# Nanobody mutants against RecX

The target is the regulatory protein RecX from Gammaproteobacteria.

Target sequence: MIWTRTSKTTGGASADRQTVEPAAIRAKALELLARREHARLELRQKLVQRGFPAECIDPVLDQLAKEHLLDESRYAELYACSRAGKGYGPLRIARELRERGVSQELVDQTLSKLEDDWPLNLRELHRKRFKSLIPAHATERMQQIRVFRQHGFTLEQIKHLFDLTT

Starting nanobody (each chain is numbered sequentially): EVQLQASGGGFVQPGGSLRLSCAASGSISSRIPMGWFRQAPGKEREFVSAILVLGGLRSYYADSVKGRFTISRDNSKNTVYLQMNSLRAEDTATYYCAPEEDAFEYEDFDYWGQGTQVTVSS

In silico complex, binder last:
């Protein structure tokens, strides 16, 4: 079996994908970036969905990153603060950012800026979900821990929450 | 259901000023980042400004408005403001406010409710 990419020159059809102008890709990328911040991977995927060849996209994204128009640091901060404000903890937000293609180094830098907020955010989640009820039994304590773990808080953070309520 | 109501738009001359307000009805947390967005006729929605609380109070601005617009928040009224100074014709648009997370989840303005019209014309 032979894999051969069909050249558009055989039928006299539209221009070859390999000749897609970088200016068209750049214009679409800037339109998307004007709407909100994007991670590189997210923006790349949107441009692929628009029909641009991936090999033509990457040089455009490299240039936009050099110009600081594509800025993953701004993206990661806005994303992390939005998710933290919804009650999610650092483990879940880290996983979500990495799935969106943000580097582990940038994830760590971003989440460290929220270091003083995690205890306050966990207290708010405890208030919202359990009315700040101190668990009387081991079963109830484990139920609360499971909810906090599902939201992405560490066991150390949860232990600190419970220790401060005594 | 929580609704966000953007208001304070109007007709203004170039170089003039307006102050937009975004009031939340209901239980939107003051800890959630809030943003201002705008859409001119025939154009896509564009980011204007955001205000964040977690990790310290701070603001972000689109380059086109930096130095002219100021976002602020009044926690006692659960209201976000956009002070727009040195207005230009290109600032003419419908302005919307939303939780910043909505920009990541919903890219359609239908979820953002009604905006407030700002018209800058001589």
């Amino acid at each position: 079996m032979i894999w051969t990419r069909t050249s558009k020159t055989t039928g006299g059809a539209s221009a070859d994908r390999q000749t897609v102008e970088p200016a068209a890709i750049r214009a679409k990328a800037l339109e998307l970036l004007a709407r909100r911040e994007h991670a590189r991977l997210e923006l790349r995927q949107k441009l692929v969905q628009r029909g641009f060849p991936a090999e033509c996209i990457d040089p455009v994204l490299d240039q936009l990153a050099k110009e600081h128009l594509l800025d993953e640091s701004r993206y990661a901060e806005l994303y992390a603060c939005s998710r933290a404000g919804k009650g999610y903890g650092p483990l879940r937000i880290a996983r979500e950012l990495r799935e969106r293609g943000v580097s582990q180094e940038l994830v760590d830098q971003t989440l460290s800026k929220l270091e003083d907020d995690w205890p306050l955010n966990l207290r708010e989640l405890h208030r919202k979900r359990f009315k700040s009820l101190i668990p009387a039994h081991a079963t109830e304590r484990m139920q609360q821990i499971r909810v906090f773990r599902q939201h992405g808080f560490t066991l150390e953070q949860i232990k600190h929450l419970f220790d401060l309520t005594t | 259901e929580v609704q966000l109501q953007a208001s304070g738009g109007g007709f203004v001359q170039p170089g003039g000023s307006l102050r937009l307000s975004c009031a939340a009805s209901g239980s939107i947390s003051s800890r959630i980042p809030m943003g201002w967005f705008r859409q001119a006729p025939g154009k896509e929605r564009e980011f204007v400004s955001a205000i964040l609380v977690l990790g310290g109070l701070r603001s972000y601005y689109a380059d086109s408005v930096k130095g002219r617009f100021t976002i602020s928040r009044d926690n006692s009224k659960n209201t976000v403001y956009l002070q727009m100074n040195s207005l230009r014709a290109e600032d003419t648009a419908t302005y919307y406010c939303a939780p910043e997370e909505d920009a990541f989840e919903y890219e359609d303005f239908d979820y953002w409710g009604q905006g407030t019209q700002v018209t800058v014309s001589s």

All structures and outcomes here are computed rather than measured, with each mutation's effect inferred from how a predictive model scores the interface.

## Mutant 1

In the binder's CDR3, Glu100 touches target Leu78, while Phe104 rests against target Arg36, Tyr75, Leu78 and Tyr79. What follows from p.Glu100Ile with p.Phe104Asp?

This mutant is superior by the score and becomes the best design so far. In a shifted pose, Ile100 touches Leu78 and hydrogen-bonds to target Ser82 through the backbone, while Asp104 forms salt bridges with target Arg36 and Lys46. A hydrophobic neighbor may suit Leu78, but neither mutation can be credited alone.

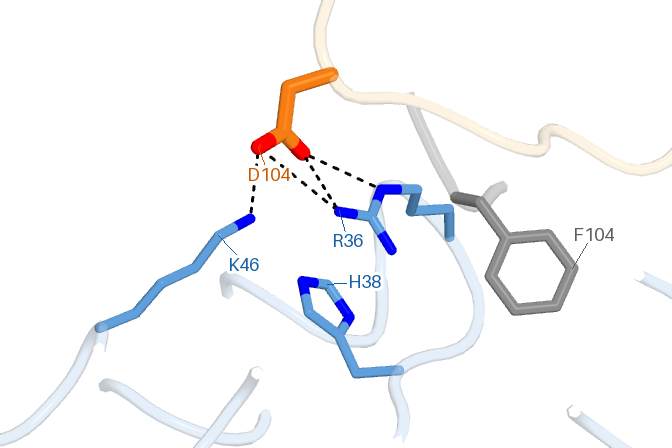
Position p.Phe104Asp beside target Arg36, His38 and Lys46, with the old side chain gray, the new orange and target residues blue. Throughout, dashed lines are the polar contacts of just the one model drawn; the description keeps to bonds found in a majority of the models.

## Mutant 2

Binder Leu54, in CDR2, lies against target Ala84 and Asp117. How does p.Leu54Pro fare alongside p.Asp104Phe, which removes the salt bridges at 104?

The pair is predicted to bind worse and is dropped. The pose moves and Phe104 regains its original contacts, but Pro54 reaches only Asp117. Losing Ala84 may matter, though the two effects cannot be separated.

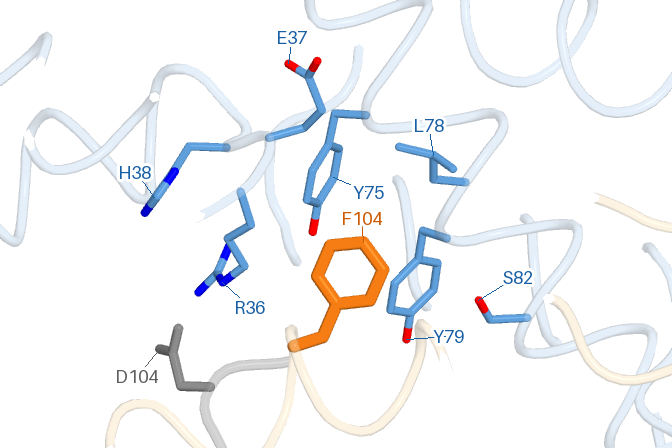
p.Asp104Phe with target Arg36, Tyr75, Leu78 and Tyr79.

## Mutant 3

What does p.Leu54Arg do to the binder's contact with target Ala84 and Asp117?

A much weaker binder is expected. The pose shifts, and Arg54 touches target Leu120 instead, forming no salt bridge with Asp117. The site seems to prefer a compact hydrophobic side chain.

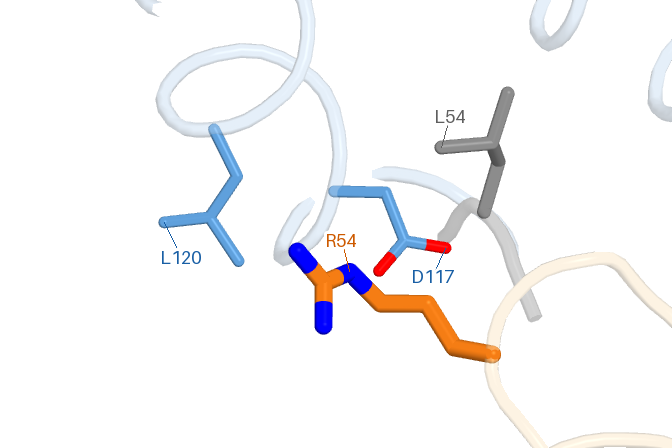
p.Leu54Arg with target Asp117 and Leu120.

## Mutant 4

Gly55, in the binder's CDR2, makes a backbone hydrogen bond to target Asp117. What is the effect of p.Gly55Ile?

The mutant is far inferior by the score. Ile55 keeps the bond and touches target Asp116, Asp117 and Leu120, but binder Leu54 leaves target Ala84 and binder Ile32 leaves target Gly85. The added bulk probably unseats nearby residues.

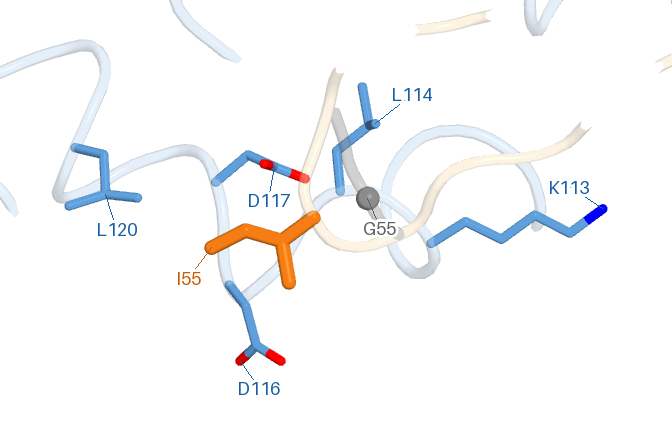
p.Gly55Ile with target Asp116, Asp117 and Leu120.

## Mutant 5

Binder Arg31, in CDR1, hydrogen-bonds to target Asn121 and touches Glu124; binder Asp104 pairs with target Arg36 and Lys46. What about p.Arg31Glu with p.Asp104Asn?

Predicted binding is far worse, and the complex cannot be modelled reliably. Glu31 might repel Glu124, and neutral Asn104 cannot form salt bridges, so either could be responsible.

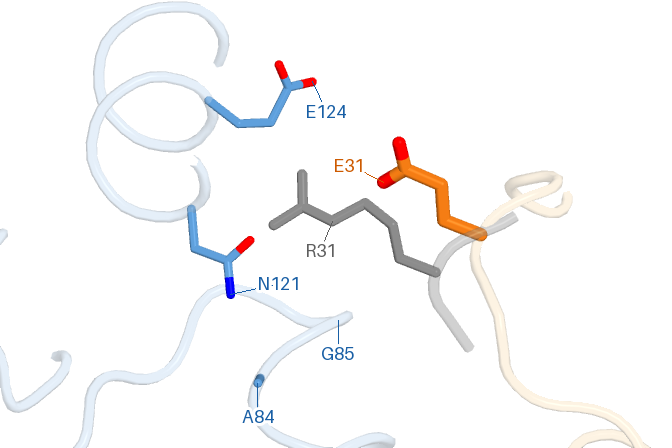
p.Arg31Glu, laid onto the earlier pose, with target Asn121 and Glu124.

## Mutant 6

In the binder's CDR2, Leu54 contacts target Ala84 and Asp117, whereas Leu57 has no lasting partner. How do p.Leu54Pro and p.Leu57Ser perform together?

They yield a mutant expected to bind much more weakly. Neither new residue holds onto the target, and binder Gly55 loses its bond to Asp117. Proline may distort the loop, although serine could contribute.

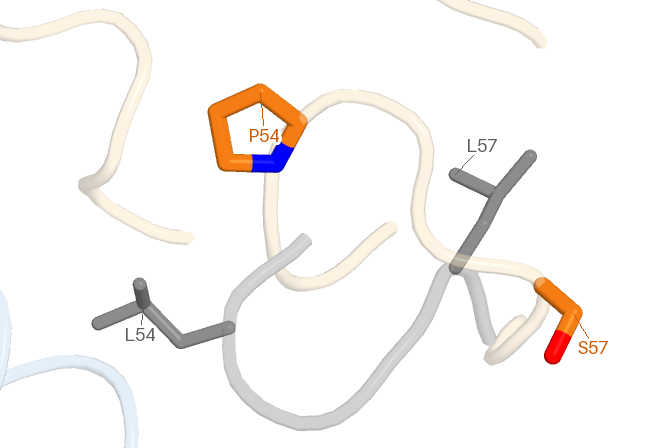
p.Leu54Pro and p.Leu57Ser, with no target residue near enough to draw.

## Mutant 7

What happens when p.Leu54Lys places a positive charge where leucine meets target Ala84 and Asp117?

By the score, this mutant is far inferior. Lys54 finds no stable partner, even with an aspartate available. As with arginine, charge apparently cannot replace leucine's fit.

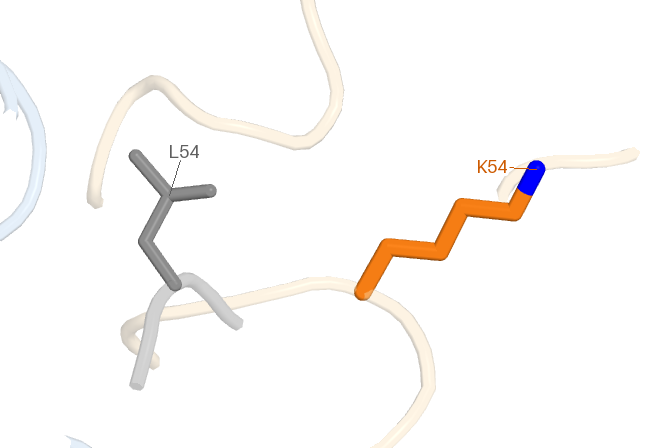
p.Leu54Lys, with no target residue within drawing range.

## Mutant 8

Binder Arg58, in CDR2, forms a salt bridge with target Glu77 but also sits near the positive target Lys113. How does p.Arg58Asn compare?

It is predicted to bind far worse. Asn58 only grazes Glu77, and the pose changes. The salt bridge probably outweighs any repulsion from Lys113.

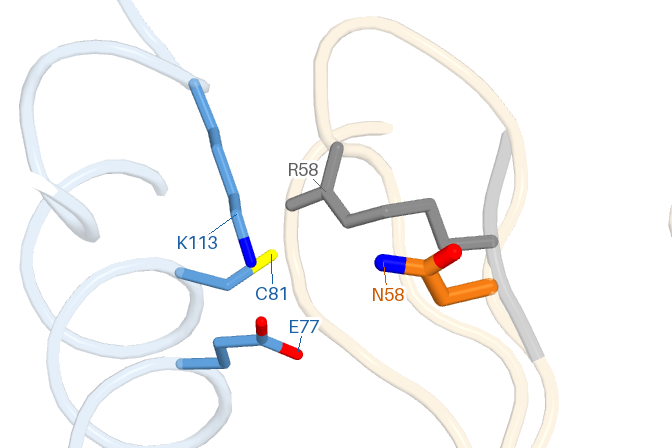
p.Arg58Asn with target Glu77, Cys81 and Lys113.

## Mutant 9

The binder's CDR1 residue Pro33 sits against target Cys81 and Ser82, and its CDR3 residue Ala103 makes a backbone hydrogen bond to target Arg36. What comes of p.Pro33Tyr with p.Ala103Gln?

This is expected to be a much weaker binder, with no dependable placement on the target. Tyrosine may crowd the target helix, but the cause remains unresolved.

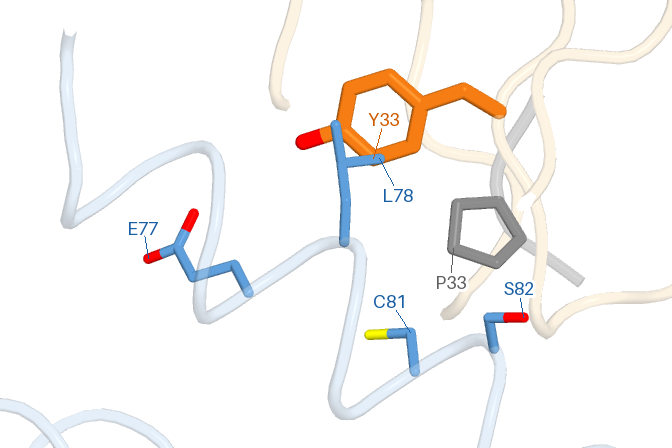
p.Pro33Tyr with target Glu77, Leu78, Cys81 and Ser82.

## Mutant 10

Binder Gly55 bonds to target Asp117, and binder Arg58 pairs with target Glu77. How does combining p.Gly55Leu and p.Arg58Thr turn out?

The combination is far inferior by the score, and its binding position is uncertain. It adds bulk at 55 and removes the charge at 58, each a plausible cause given mutants 4 and 8.

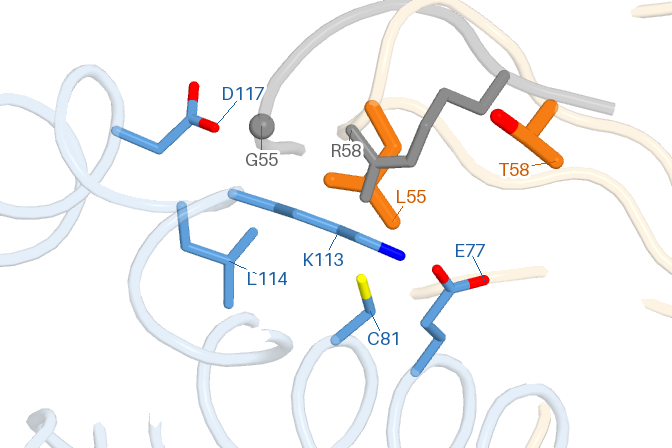
p.Gly55Leu and p.Arg58Thr with target Glu77, Lys113 and Asp117.

## Mutant 11

What does p.Asp104Tyr do, given that the binder's aspartate bridges to target Arg36 and Lys46?

The mutant is predicted to bind better and takes over as the best design so far, retaining Ile100. Tyr104 lies against Arg36. As the pose shifts, two binder framework contacts lost in mutant 1 return: Glu44's salt bridge to target Arg35 and Phe47's backbone hydrogen bond to target Ala34. These and the ring's packing may outweigh the lost charge pairs.

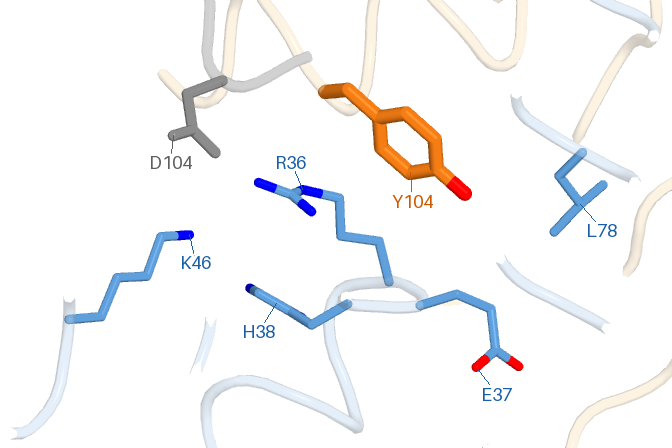
p.Asp104Tyr with target Arg36, Glu37, Lys46 and Leu78.

## Mutant 12

How does p.Gly55Phe fare at the binder position whose backbone bonds to target Asp117?

Much weaker binding is expected. Phe55 touches target Glu77, Cys81, Lys113 and Leu114, but the hydrogen bond disappears and binder Leu54 again leaves target Ala84. The new contacts apparently do not repay the disturbance to CDR2.

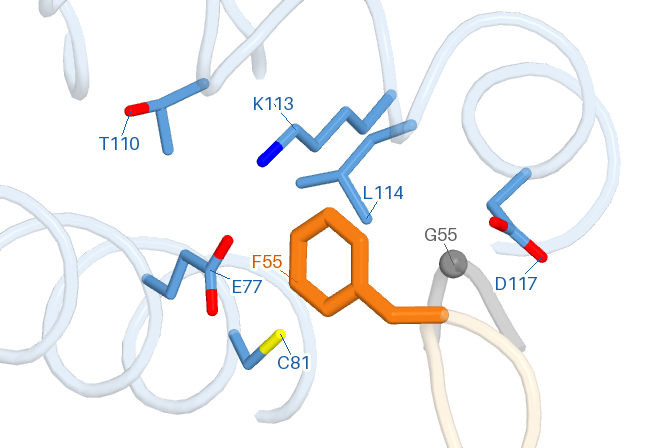
p.Gly55Phe with target Glu77, Cys81, Lys113 and Leu114.

## Mutant 13

Binder Gly55 bonds to target Asp117, and binder Ile100 touches target Leu78. What results from p.Gly55Lys with p.Ile100Phe?

The mutant is inferior by the score. Phe100 still touches Leu78, while Lys55 trades the hydrogen bond for contact with target Lys113. Binder Leu54 loses both original partners, which suggests, without proving, that position 55 is the problem.

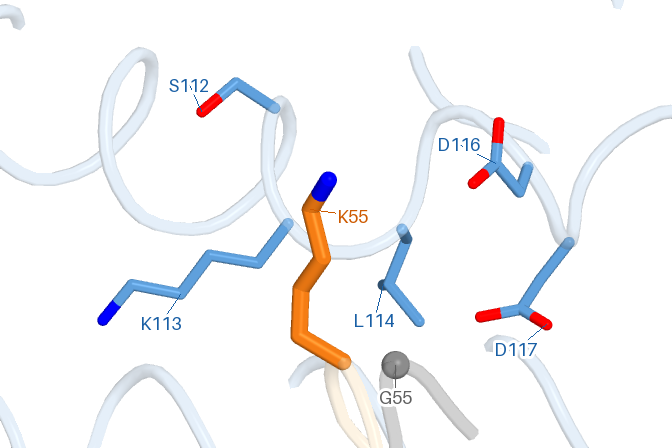
p.Gly55Lys with target Lys113, Leu114 and Asp117.

## Mutant 14

Binder Leu57 makes no persistent contact with the target. What is the effect of p.Leu57Asp?

The mutant is comparable by the score, and leucine is kept. Asp57 also stays clear of the target, which probably explains the tolerance.

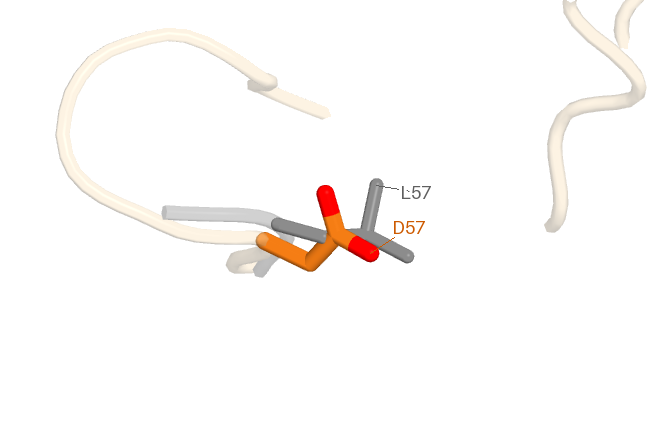
p.Leu57Asp, with no target residue close enough to show.

## Mutant 15

Binder Glu107, in CDR3, forms salt bridges with target Arg36 and Lys46, while binder Leu54 meets target Ala84 and Asp117. What about p.Leu54Lys with p.Glu107Tyr?

The prediction is for far worse binding, without a trustworthy pose. Lys54 was already costly alone, so the effect of losing Glu107's salt bridges is unclear.

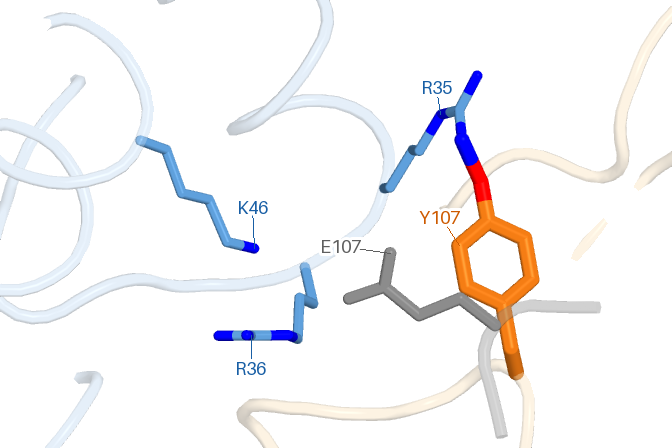
p.Glu107Tyr with target Arg35, Arg36 and Lys46.

## Mutant 16

Binder Tyr104 rests against target Arg36. How does p.Tyr104Trp compare?

This mutant is expected to be a stronger binder and becomes the best design so far. Trp104 keeps Arg36 and also reaches target Glu37, Tyr75, Leu78 and Tyr79. Its larger ring system probably covers this partly hydrophobic patch more fully.

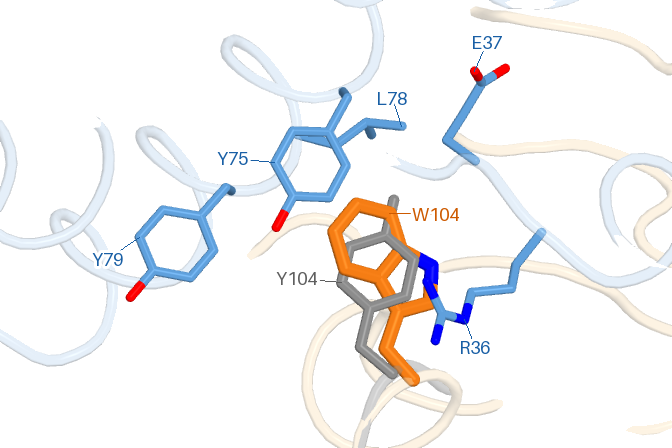
p.Tyr104Trp with target Arg36, Glu37, Tyr75, Leu78 and Tyr79.

## What RecX wants from a binder

Mutant 16 is the best overall. It differs from the start by p.Glu100Ile and p.Phe104Trp, is far superior to it by the score, and has a confidently predicted interface.

Final sequence: EVQLQASGGGFVQPGGSLRLSCAASGSISSRIPMGWFRQAPGKEREFVSAILVLGGLRSYYADSVKGRFTISRDNSKNTVYLQMNSLRAEDTATYYCAPIEDAWEYEDFDYWGQGTQVTVSS

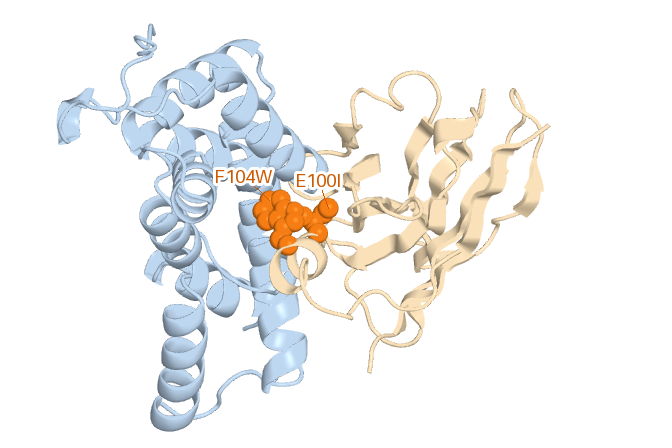
The final complex, with the target pale blue, the binder pale orange and the changed side chains as orange spheres.

In the binder's CDR3, the predictions favor a large aromatic at 104, with tryptophan ahead of tyrosine. Hydrophobic Ile100 accompanies it against target Leu78, though its contribution was never isolated. Acidic binder residues Glu44, Glu101, Asp102, Glu107 and Asp108 complement target Arg35, Arg36, Lys46, Arg83 and Lys86, but none was tested alone.

In CDR2, the predictions favor leucine at 54 against target Ala84 and Asp117, glycine at 55 bonding to Asp117, and arginine at 58 paired with target Glu77. Position 57 tolerates aspartate. In CDR1, Arg31 and Pro33 seem worth keeping, on evidence from paired mutations only. The changes to avoid are a positive charge or probably proline at 54, a bulky side chain at 55, and loss of the salt bridge at 58.